# Mutational analysis of a minibinder designed against a fungal nitrilase

The target was a nitrilase from Sordariomycetes.

Target sequence: MATSIKVAVIQAEPVWLDLAGSVKKACGLVAEAAKGGAKLVAFSEVWLPGYPAWIWARPVDPELQTRYIYNSLPVEGEAMEAIKATAKQHSIAVALGFSERSPSDSVYIAQAIISPQGELALHRRKVKPTHMERTIFGDGSGRDLTNVAEIDFGAEIGKLKVSVLACWEHTQPLLKYHSIS

Starting minibinder: NDDRDRIIWVTFTNEDGVIRVRVEVSDDDDDDDDDFPLDVVVERDGDEVIALLSVEFRDDGATVPLRITFPR

Here is the predicted structure of the unmutated complex.
């Protein structure tokens, strides 16, 4: 008759430019969301390891840029596996915004959906980073028709389609990060 | 800073294609602001009902661009 799903939206700071610290904090927040009865927990864009706001004040900073790359999250690796394991442990889906470190040490604005079963159900890169973001982030490859994941939330809720919206990547977040550095 | 950390709880209830939204904020919020910029848009796309979530932090802006699609 009626189907309800509780969603947790995280309003919290990462451990800025500290991948391991931010992953630990993310996993704690995922666990807290699950304890609160949420079946999906969502993090803001570029939450891991934080938005590189200095690019709007001083776009060439090799030391910060290097630190940012090394603290950006690889899609495959121990850091991502820790988040996936936490999602599975608590049977909760995770919508994650992060800076993705590629095997070639390029970084991309990326989003992922991890299922309650601990699987990476969706991964996408932002195709065209905005103006100053291009000082750090590369372009993703083409828009993919598979930017929607069907997530199994269990017997009471069933399967729902979950996606991230490309249109939310316009200028407003950039103006809001301007004052951090 | 953990003192500023909070969770926004959003419950979607689908009752035969009618989506109801309930929003709750955690009690550890030191800011008693009733202007919380949570945008939830419910729209119909064919036989599906879509809930779109956006949350902005006050003055600093961060977004959670999440779309949940409910069957009819």
């Amino acid at each position: 008759m009626a189907t309800s799903i509780k969603v947790a939206v995280i309003q919290a700071e990462p451990v800025w430019l500290d991948l391991a610290g931010s992953v630990k904090k993310a996993c704690g927040l995922v666990a807290e969301a699950a304890k609160g009865g949420a079946k999906l927990v969502a993090f803001s864009e570029v939450w891991l390891p934080g938005y590189p706001a200095w690019i709007w004040a001083r776009p060439v900073d090799p030391e910060l840029q290097t630190r940012y790359i090394y603290n950006s999250l690889p899609v495959e690796g121990e850091a991502m596996e820790a988040i996936k394991a936490t999602a599975k442990q608590h049977s909760i889906a995770v919508a994650l915004g992060f800076s993705e470190r590629s095997p070639s040490d390029s970084v991309y604005i990326a989003q992922a959906i991890i299922s309650p079963q601990g699987e990476l159900a969706l991964h996408r890169r932002k195709v065209k980073p905005t103006h100053m973001e291009r000082t750090i982030f590369g372009d993703g490859s083409g828009r993919d028709l598979t930017n929607v994941a069907e997530i199994d939330f269990g017997a009471e809720i069933g399967k729902l389609k979950v996606s991230v919206l490309a249109c939310w990547e316009h200028t407003q977040p950039l103006l809001k990060y301007h004052s951090i550095s | 800073n953990d003192d500023r950390d909070r969770i926004i709880w959003v419950t979607f209830t689908n009752e035969d294609g009618v989506i109801r939204v309930r929003v709750e904020v955690s009690d550890d919020d030191d800011d008693d602001d009733d202007d919380f910029p949570l945008d939830v848009v419910v729209e119909r796309d064919g036989d599906e009902v879509i809930a779109l979530l956006s949350v902005e932090f006050r003055d600093d802006g961060a977004t959670v661009p999440l779309r949940i699609t409910f069957p009819r």

All structures and effects on binding described here were computed, not measured.

## 1. Glu48Phe

Glu48, on the binder's fourth strand, formed a salt bridge with target Lys161. With phenylalanine in its place, the variant ranked level with the starting sequence, which remained the working design. Phe48 made no persistent contact, while binder Asp16 gained a backbone hydrogen bond with target Met1. The salt bridge was apparently dispensable, unless the new bond offset its loss.

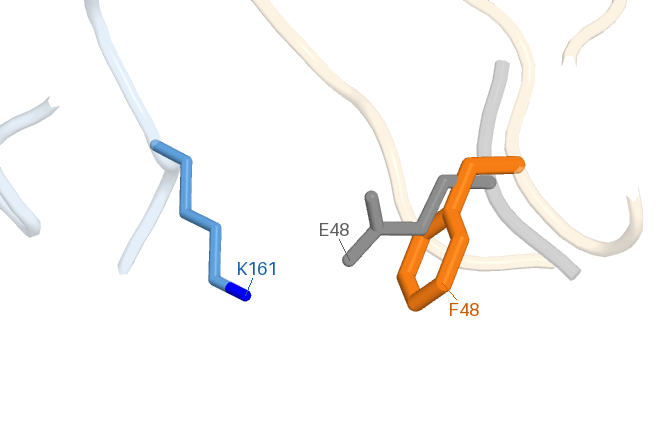
Glu48Phe beside target Lys161, with the old side chain in gray, the new one in orange and the target residue in blue. Throughout, dashed lines are the polar contacts of just the one model drawn; the text counts only contacts that most of the models share.

## 2. Trp9Tyr and Ser54Thr

Trp9, on the binder's first strand, lay against target Lys6, Ala8, Ala33, Gly36 and Ala38, whereas fourth-strand Ser54 had no regular partner. The double mutation left the ranking essentially unchanged and was not kept. Tyr9 covered the same patch, and Thr54 stayed unengaged. Binder Ile7 also reached target Ala33, and binder Glu24 formed a salt bridge with target Lys6. This patch of mostly small residues seemed to accommodate either aromatic ring.

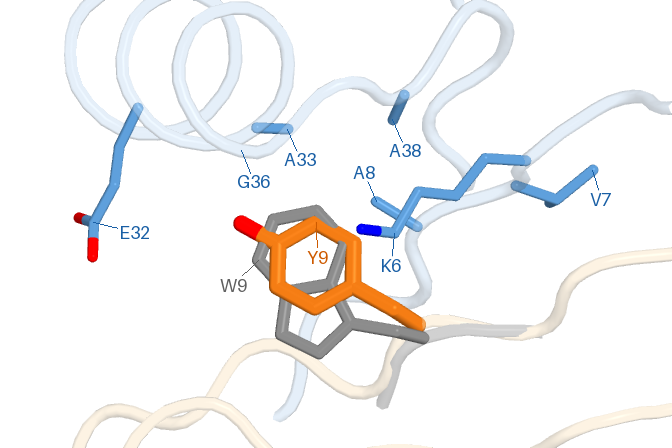
Trp9Tyr with target residues including Lys6, Ala8, Ala33, Gly36 and Ala38.

## 3. Asp2Asn and Arg6Leu

Binder loop residue Asp2 formed a salt bridge with target Lys25. First-strand Arg6 rested against target Gln11, with hydrogen bonding both between their backbones and beyond them. The calculation was indifferent to the variant, which was set aside. Asn2 lost the salt bridge, Leu6 retained only the backbone bond and packing, and binder Asp16 gained a backbone bond with target Met1. Neither charge appeared essential, perhaps because strand pairing continued without them.

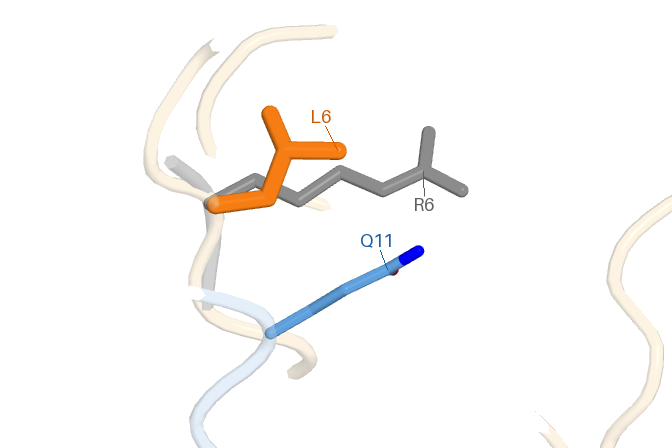
Arg6Leu next to target Gln11.

## 4. Ile7Tyr and Asp16Asn

Ile7, on the binder's first strand, contacted target Ala8, Ile10 and Glu32, while loop residue Asp16 only grazed target Met1. The variant scored about even with the working design and was not adopted. Tyr7 lay against target Ile10, Leu29 and Ala33 and hydrogen-bonded to the Leu29 backbone. Asn16 remained marginal, and binder Val64 picked up target Phe43. The larger ring seemed to exchange contacts between the target's strand and helix without net benefit.

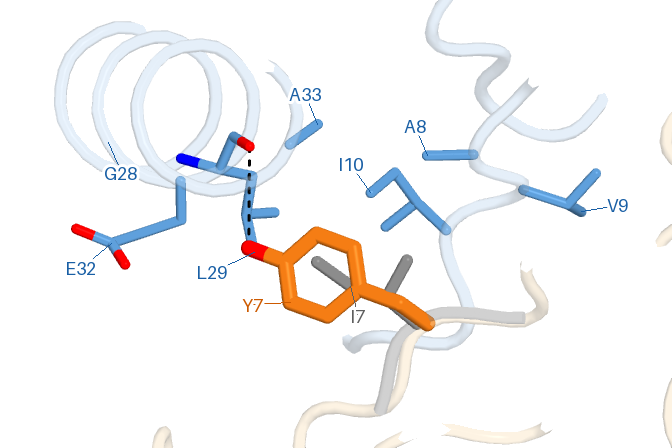
Ile7Tyr among target residues including Ala8, Ile10, Leu29, Glu32 and Ala33.

## 5. Thr11Asn

On the binder's first strand, Thr11 had only glancing contact with target Ser4, Ile5 and Lys6. Asparagine was neither favored nor disfavored, so threonine stayed. Asn11 settled against target Lys6, but a small polar side chain there probably buried too little surface to matter.

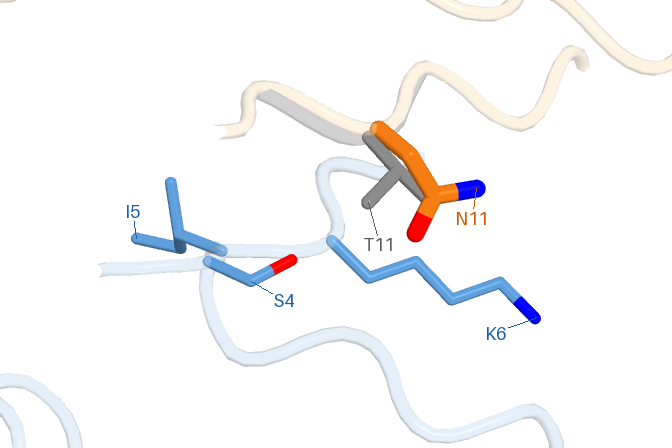
Thr11Asn opposite target Ser4, Ile5 and Lys6.

## 6. Ile7Leu and Leu66Ile

Binder Ile7 touched target Ala8, Ile10 and Glu32, and Leu66, on the binder's fifth strand, touched target Leu40. Swapping each for its isomer gave a comparable rank, and neither mutation was retained. Leu7 contacted target Ile10, Glu32 and Ala33, Ile66 moved to target Ala42, and binder Val64 reached target Phe43. Both sites appeared to tolerate different branching when size and hydrophobicity were preserved.

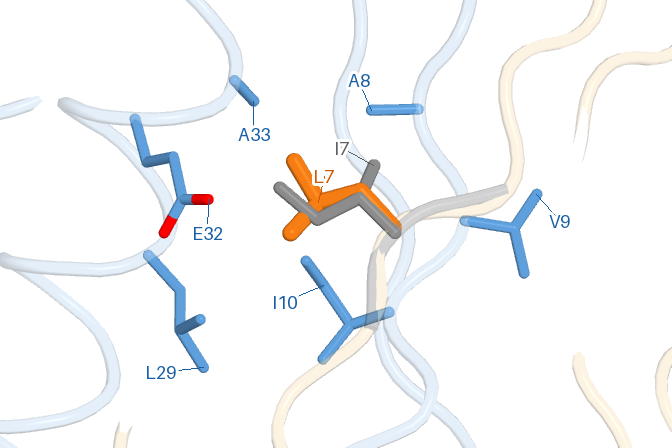
Ile7Leu with target residues including Ala8, Ile10, Glu32 and Ala33.

## 7. Thr69Val

Thr69, on the binder's fifth strand, shared a backbone hydrogen bond with target Lys161. The valine variant ranked alongside the working design and did not replace it. Val69 kept the bond and added packing against the same lysine. Both residues are β-branched and suit strands, which may explain why exchanging a hydroxyl for a methyl group mattered little.

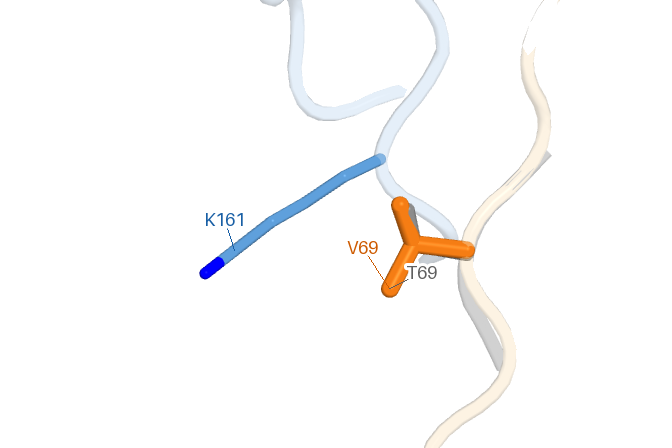
Thr69Val alongside target Lys161.

## 8. Glu15Pro and Glu48Gln

Glu15, at the end of the binder's first strand, leaned on target Ala2, and binder Glu48 paired with target Lys161. This variant ranked lower and was discarded. Pro15 lost its contact, Gln48 merely brushed the lysine, and binder Thr13 lost its hydrogen bond to target Ser4. Proline lacks an amide hydrogen and could have distorted the strand. It was the likelier cause, since removing the Glu48 charge had been tolerated in variant 1, but it was not tested alone.

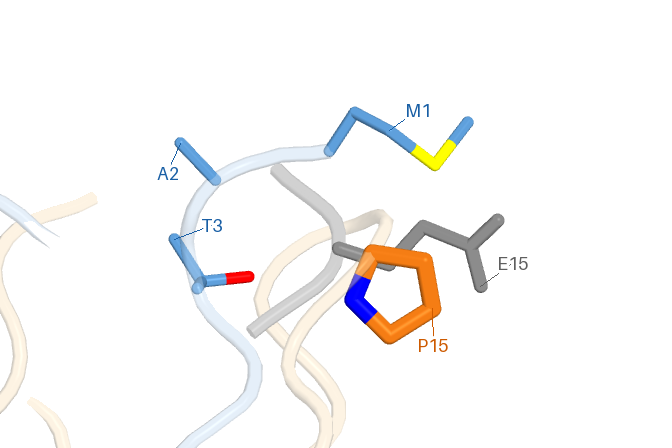
Glu15Pro near target Met1, Ala2 and Thr3.

## 9. Trp9Tyr and Asp60Thr

Binder Trp9 covered target Lys6, Ala8, Ala33, Gly36 and Ala38, and Asp60, in a binder loop, skimmed target Tyr177. The variant scored above the working design and replaced it, carrying both mutations forward. Tyr9 occupied the same patch, and Thr60 had no lasting contact. Binder Ile7 again reached target Ala33, and binder Glu24 again paired with target Lys6.

The same gains had appeared in variant 2 without raising the rank, so they did not explain this result. The difference could have come from Thr60, from retaining Ser54, or from either in combination with Tyr9.

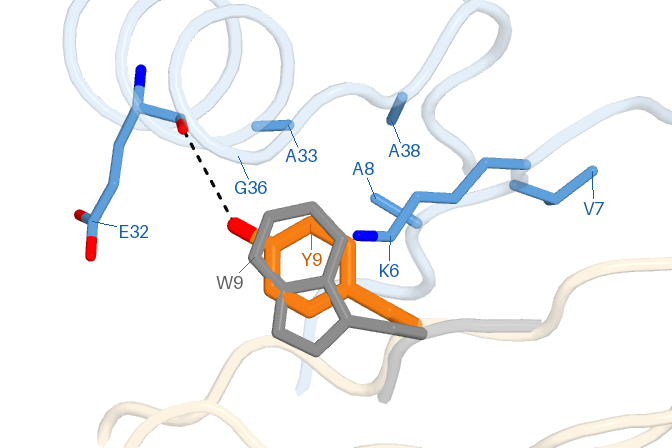
Trp9Tyr amid target residues including Lys6, Ala8, Glu32, Ala33 and Ala38.

## 10. Leu52Val

Leu52, on the binder's fourth strand, had touched target Leu165 at the start but had no stable partner in the working design. Shortening it to valine made no appreciable difference to the rank, and leucine was kept. Val52 was likewise unengaged, suggesting that this position contributed little directly to the interface.

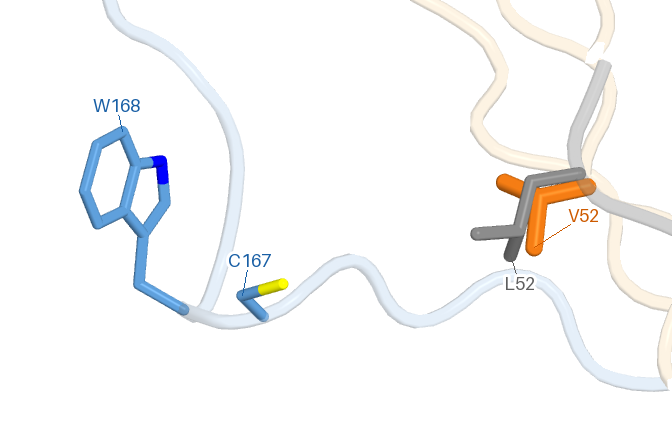
Leu52Val shown with target Cys167 and Trp168.

## 11. Val55Glu and Leu66Met

Val55, on the binder's fourth strand, sat against target Val9, and binder Leu66 against target Leu40. The calculation disfavored the pair of mutations, and both were dropped. Glu55 left Val9 and only grazed target Gln11, while Met66 touched target Leu40 and Ala42. The binder shifted on the target, and its Pro65 met target His170. Placing a carboxylate at a hydrophobic contact was a plausible cause, although a contribution from methionine could not be excluded.

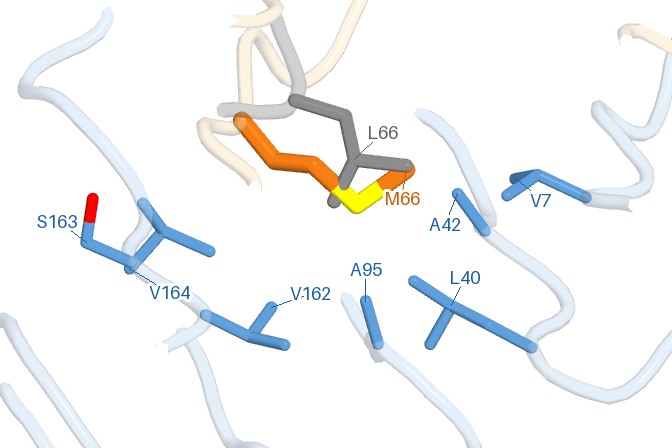
Leu66Met with target residues including Val7, Leu40, Ala42 and Val164.

## 12. Val10Trp and Val23Leu

On the binder's first strand, Val10 was backbone-bonded to target Val7, whereas second-strand Val23 made no sustained contact with the target. The variant scored below the working design and was rejected. Trp10 kept the bond and Leu23 remained unengaged, so the contacts offered no explanation. Either larger side chain might have crowded its surroundings.

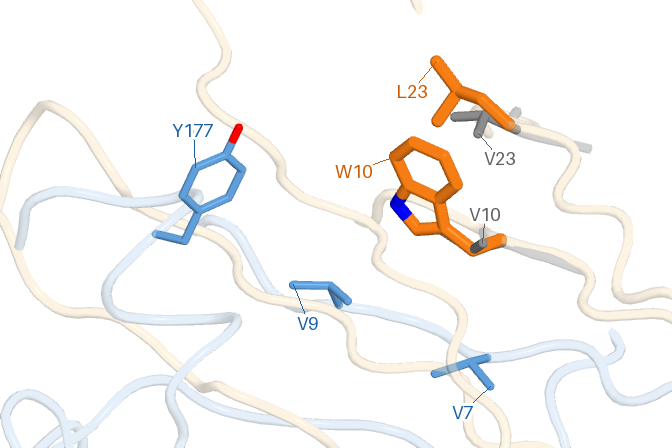
Val10Trp and Val23Leu with target Val7, Val9 and Tyr177.

## 13. Phe36Leu and Arg67Trp

Binder loop residue Phe36 no longer had its initial contact with target Gln11, and fifth-strand Arg67 formed a backbone hydrogen bond with target Ser163. The rank hardly moved, leaving the working design unchanged. Leu36 found no partner. Trp67 kept the backbone bond, spread over target Ser163, Cys167 and His170, and hydrogen-bonded to the backbone of target Leu165. These additions brought no evident benefit, though a cost from Phe36Leu could have masked one.

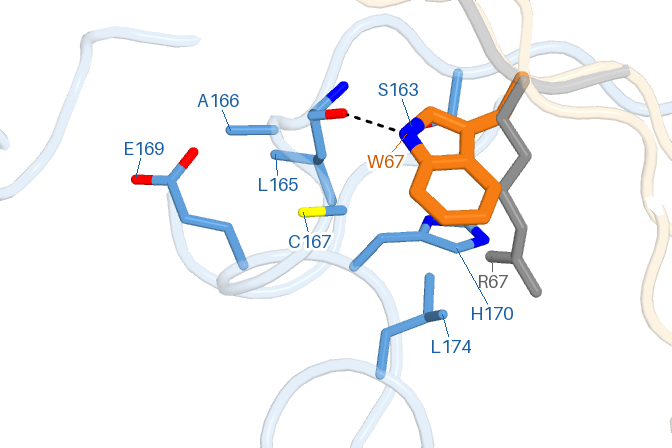
Arg67Trp beside target residues including Ser163, Leu165, Cys167 and His170.

## 14. Phe70Val

Phe70, on the binder's fifth strand, spanned target Ile5 and Leu160. Valine ranked lower and was not kept. Val70 made only slight contact with target Thr3, and binder Ile68 lost target Leu160. New contacts from binder Phe12 to target Ser4 and binder Pro71 to target Thr3 did not compensate. Valine was probably too short to bridge the hydrophobic residues on these separate target strands.

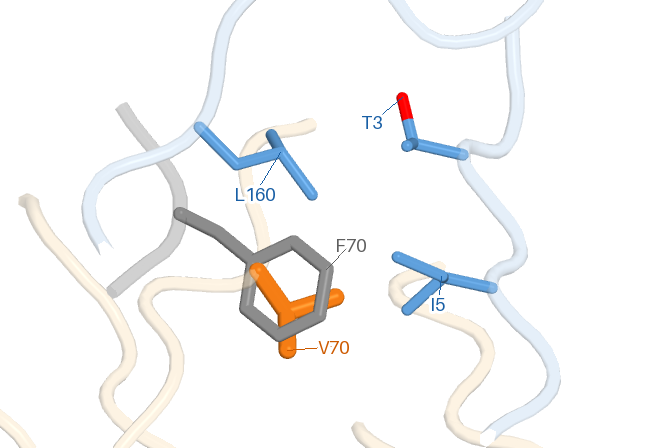
Phe70Val facing target Thr3, Ile5 and Leu160.

## 15. Leu66Gly

Binder Leu66, which rested on target Leu40, was replaced with glycine. The mutation was disfavored by the calculation, and leucine remained. Gly66 had only a faint contact with target Ser163. Removing the side chain probably left hydrophobic surface uncovered and loosened the strand, consistent with the tolerance for isoleucine in variant 6.

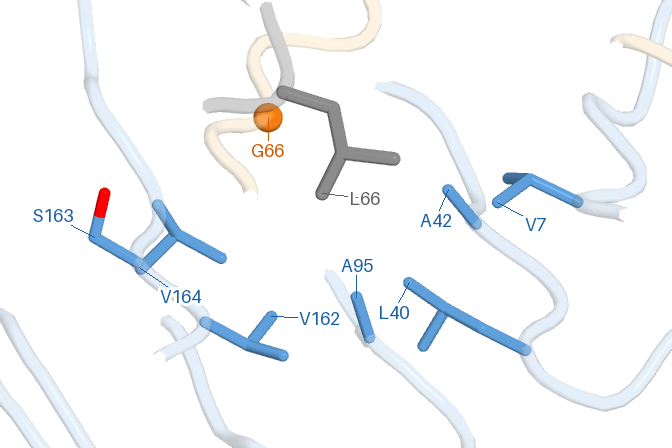
Leu66Gly with target residues including Leu40, Ala42 and Ser163.

## 16. Glu24Met and Phe70Tyr

Glu24, on the binder's second strand, formed a salt bridge with target Lys6, and binder Phe70 contacted target Ile5 and Leu160. Together the mutations scored below the working design, and neither was adopted. Met24 scarcely reached the lysine, and Tyr70 kept Leu160 but lost Ile5. The missing charge pair, a hydroxyl in a nonpolar site, or both could have been responsible.

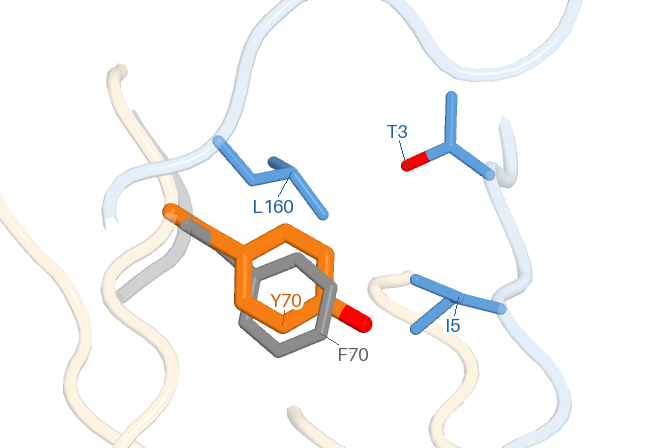
Phe70Tyr near target Thr3, Ile5 and Leu160.

## 17. Pro65Ile

In the working design, Pro65 on the binder's fifth strand lay against target Leu165. The isoleucine variant ranked higher and became the working design. Ile65 formed a backbone hydrogen bond with Leu165 and contacted both it and target Cys167, although binder Val64 lost target Ala42. Isoleucine supplies the amide hydrogen that proline lacks and prefers an extended backbone, so it probably improved strand pairing while adding nonpolar contact.

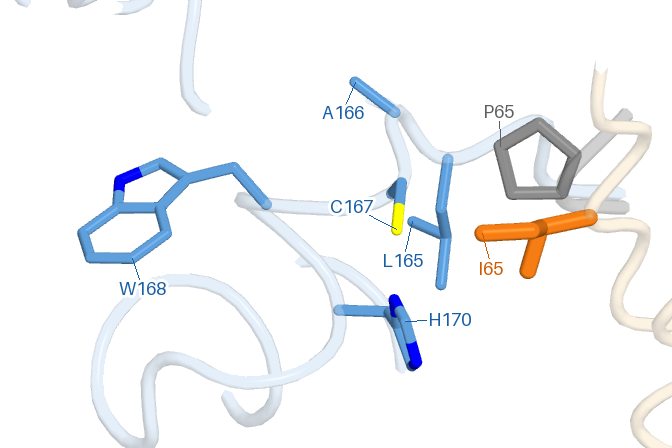
Pro65Ile with target residues including Leu165, Cys167 and His170.

## The final design

The best design combined Trp9Tyr, Asp60Thr and Pro65Ile. It ranked far higher than the starting sequence, and its interface was predicted with confidence.

Final sequence: NDDRDRIIYVTFTNEDGVIRVRVEVSDDDDDDDDDFPLDVVVERDGDEVIALLSVEFRDTGATVILRITFPR

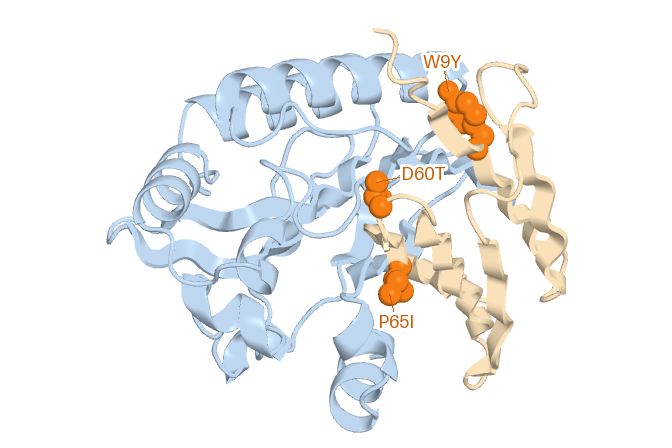
The final complex, with the target in pale blue, the binder in pale orange and the side chains that differ from the start as orange spheres.

## What the predictions favored

The predictions favored a binder that paired with the target through the backbones of two strands. On the first, binder residues 6, 8, 10, 12 and 14 bonded to target Gln11, Val9, Val7, Ile5 and Thr3. On the fifth, residues 63, 65, 67 and 69 bonded to target Glu45, Leu165, Ser163 and Lys161. Replacing proline with strand-forming isoleucine at position 65 was the only improvement traced to a single mutation.

Around these strands, the preferred side chains were largely hydrophobic. Binder position 70 was best served by phenylalanine spanning target Ile5 and Leu160, and position 66 by leucine or isoleucine near target Leu40 and Ala42. Binder Val55, Phe57 and Val64 covered target Val9. Position 9 accepted tyrosine or tryptophan over the alanine-rich patch, and position 7 accepted isoleucine, leucine or tyrosine. The salt bridges from binder positions 2 and 48 appeared dispensable, whereas the value of the one from Glu24 remained unresolved.

The clearest thing to avoid was shrinking the side chain at binder position 66 or 70. Proline at 15, glutamate at 55, tryptophan at 10 and tyrosine at 70 were also suspect, although each was disfavored only in company with another mutation. Additional contacts alone did not reliably improve predicted binding.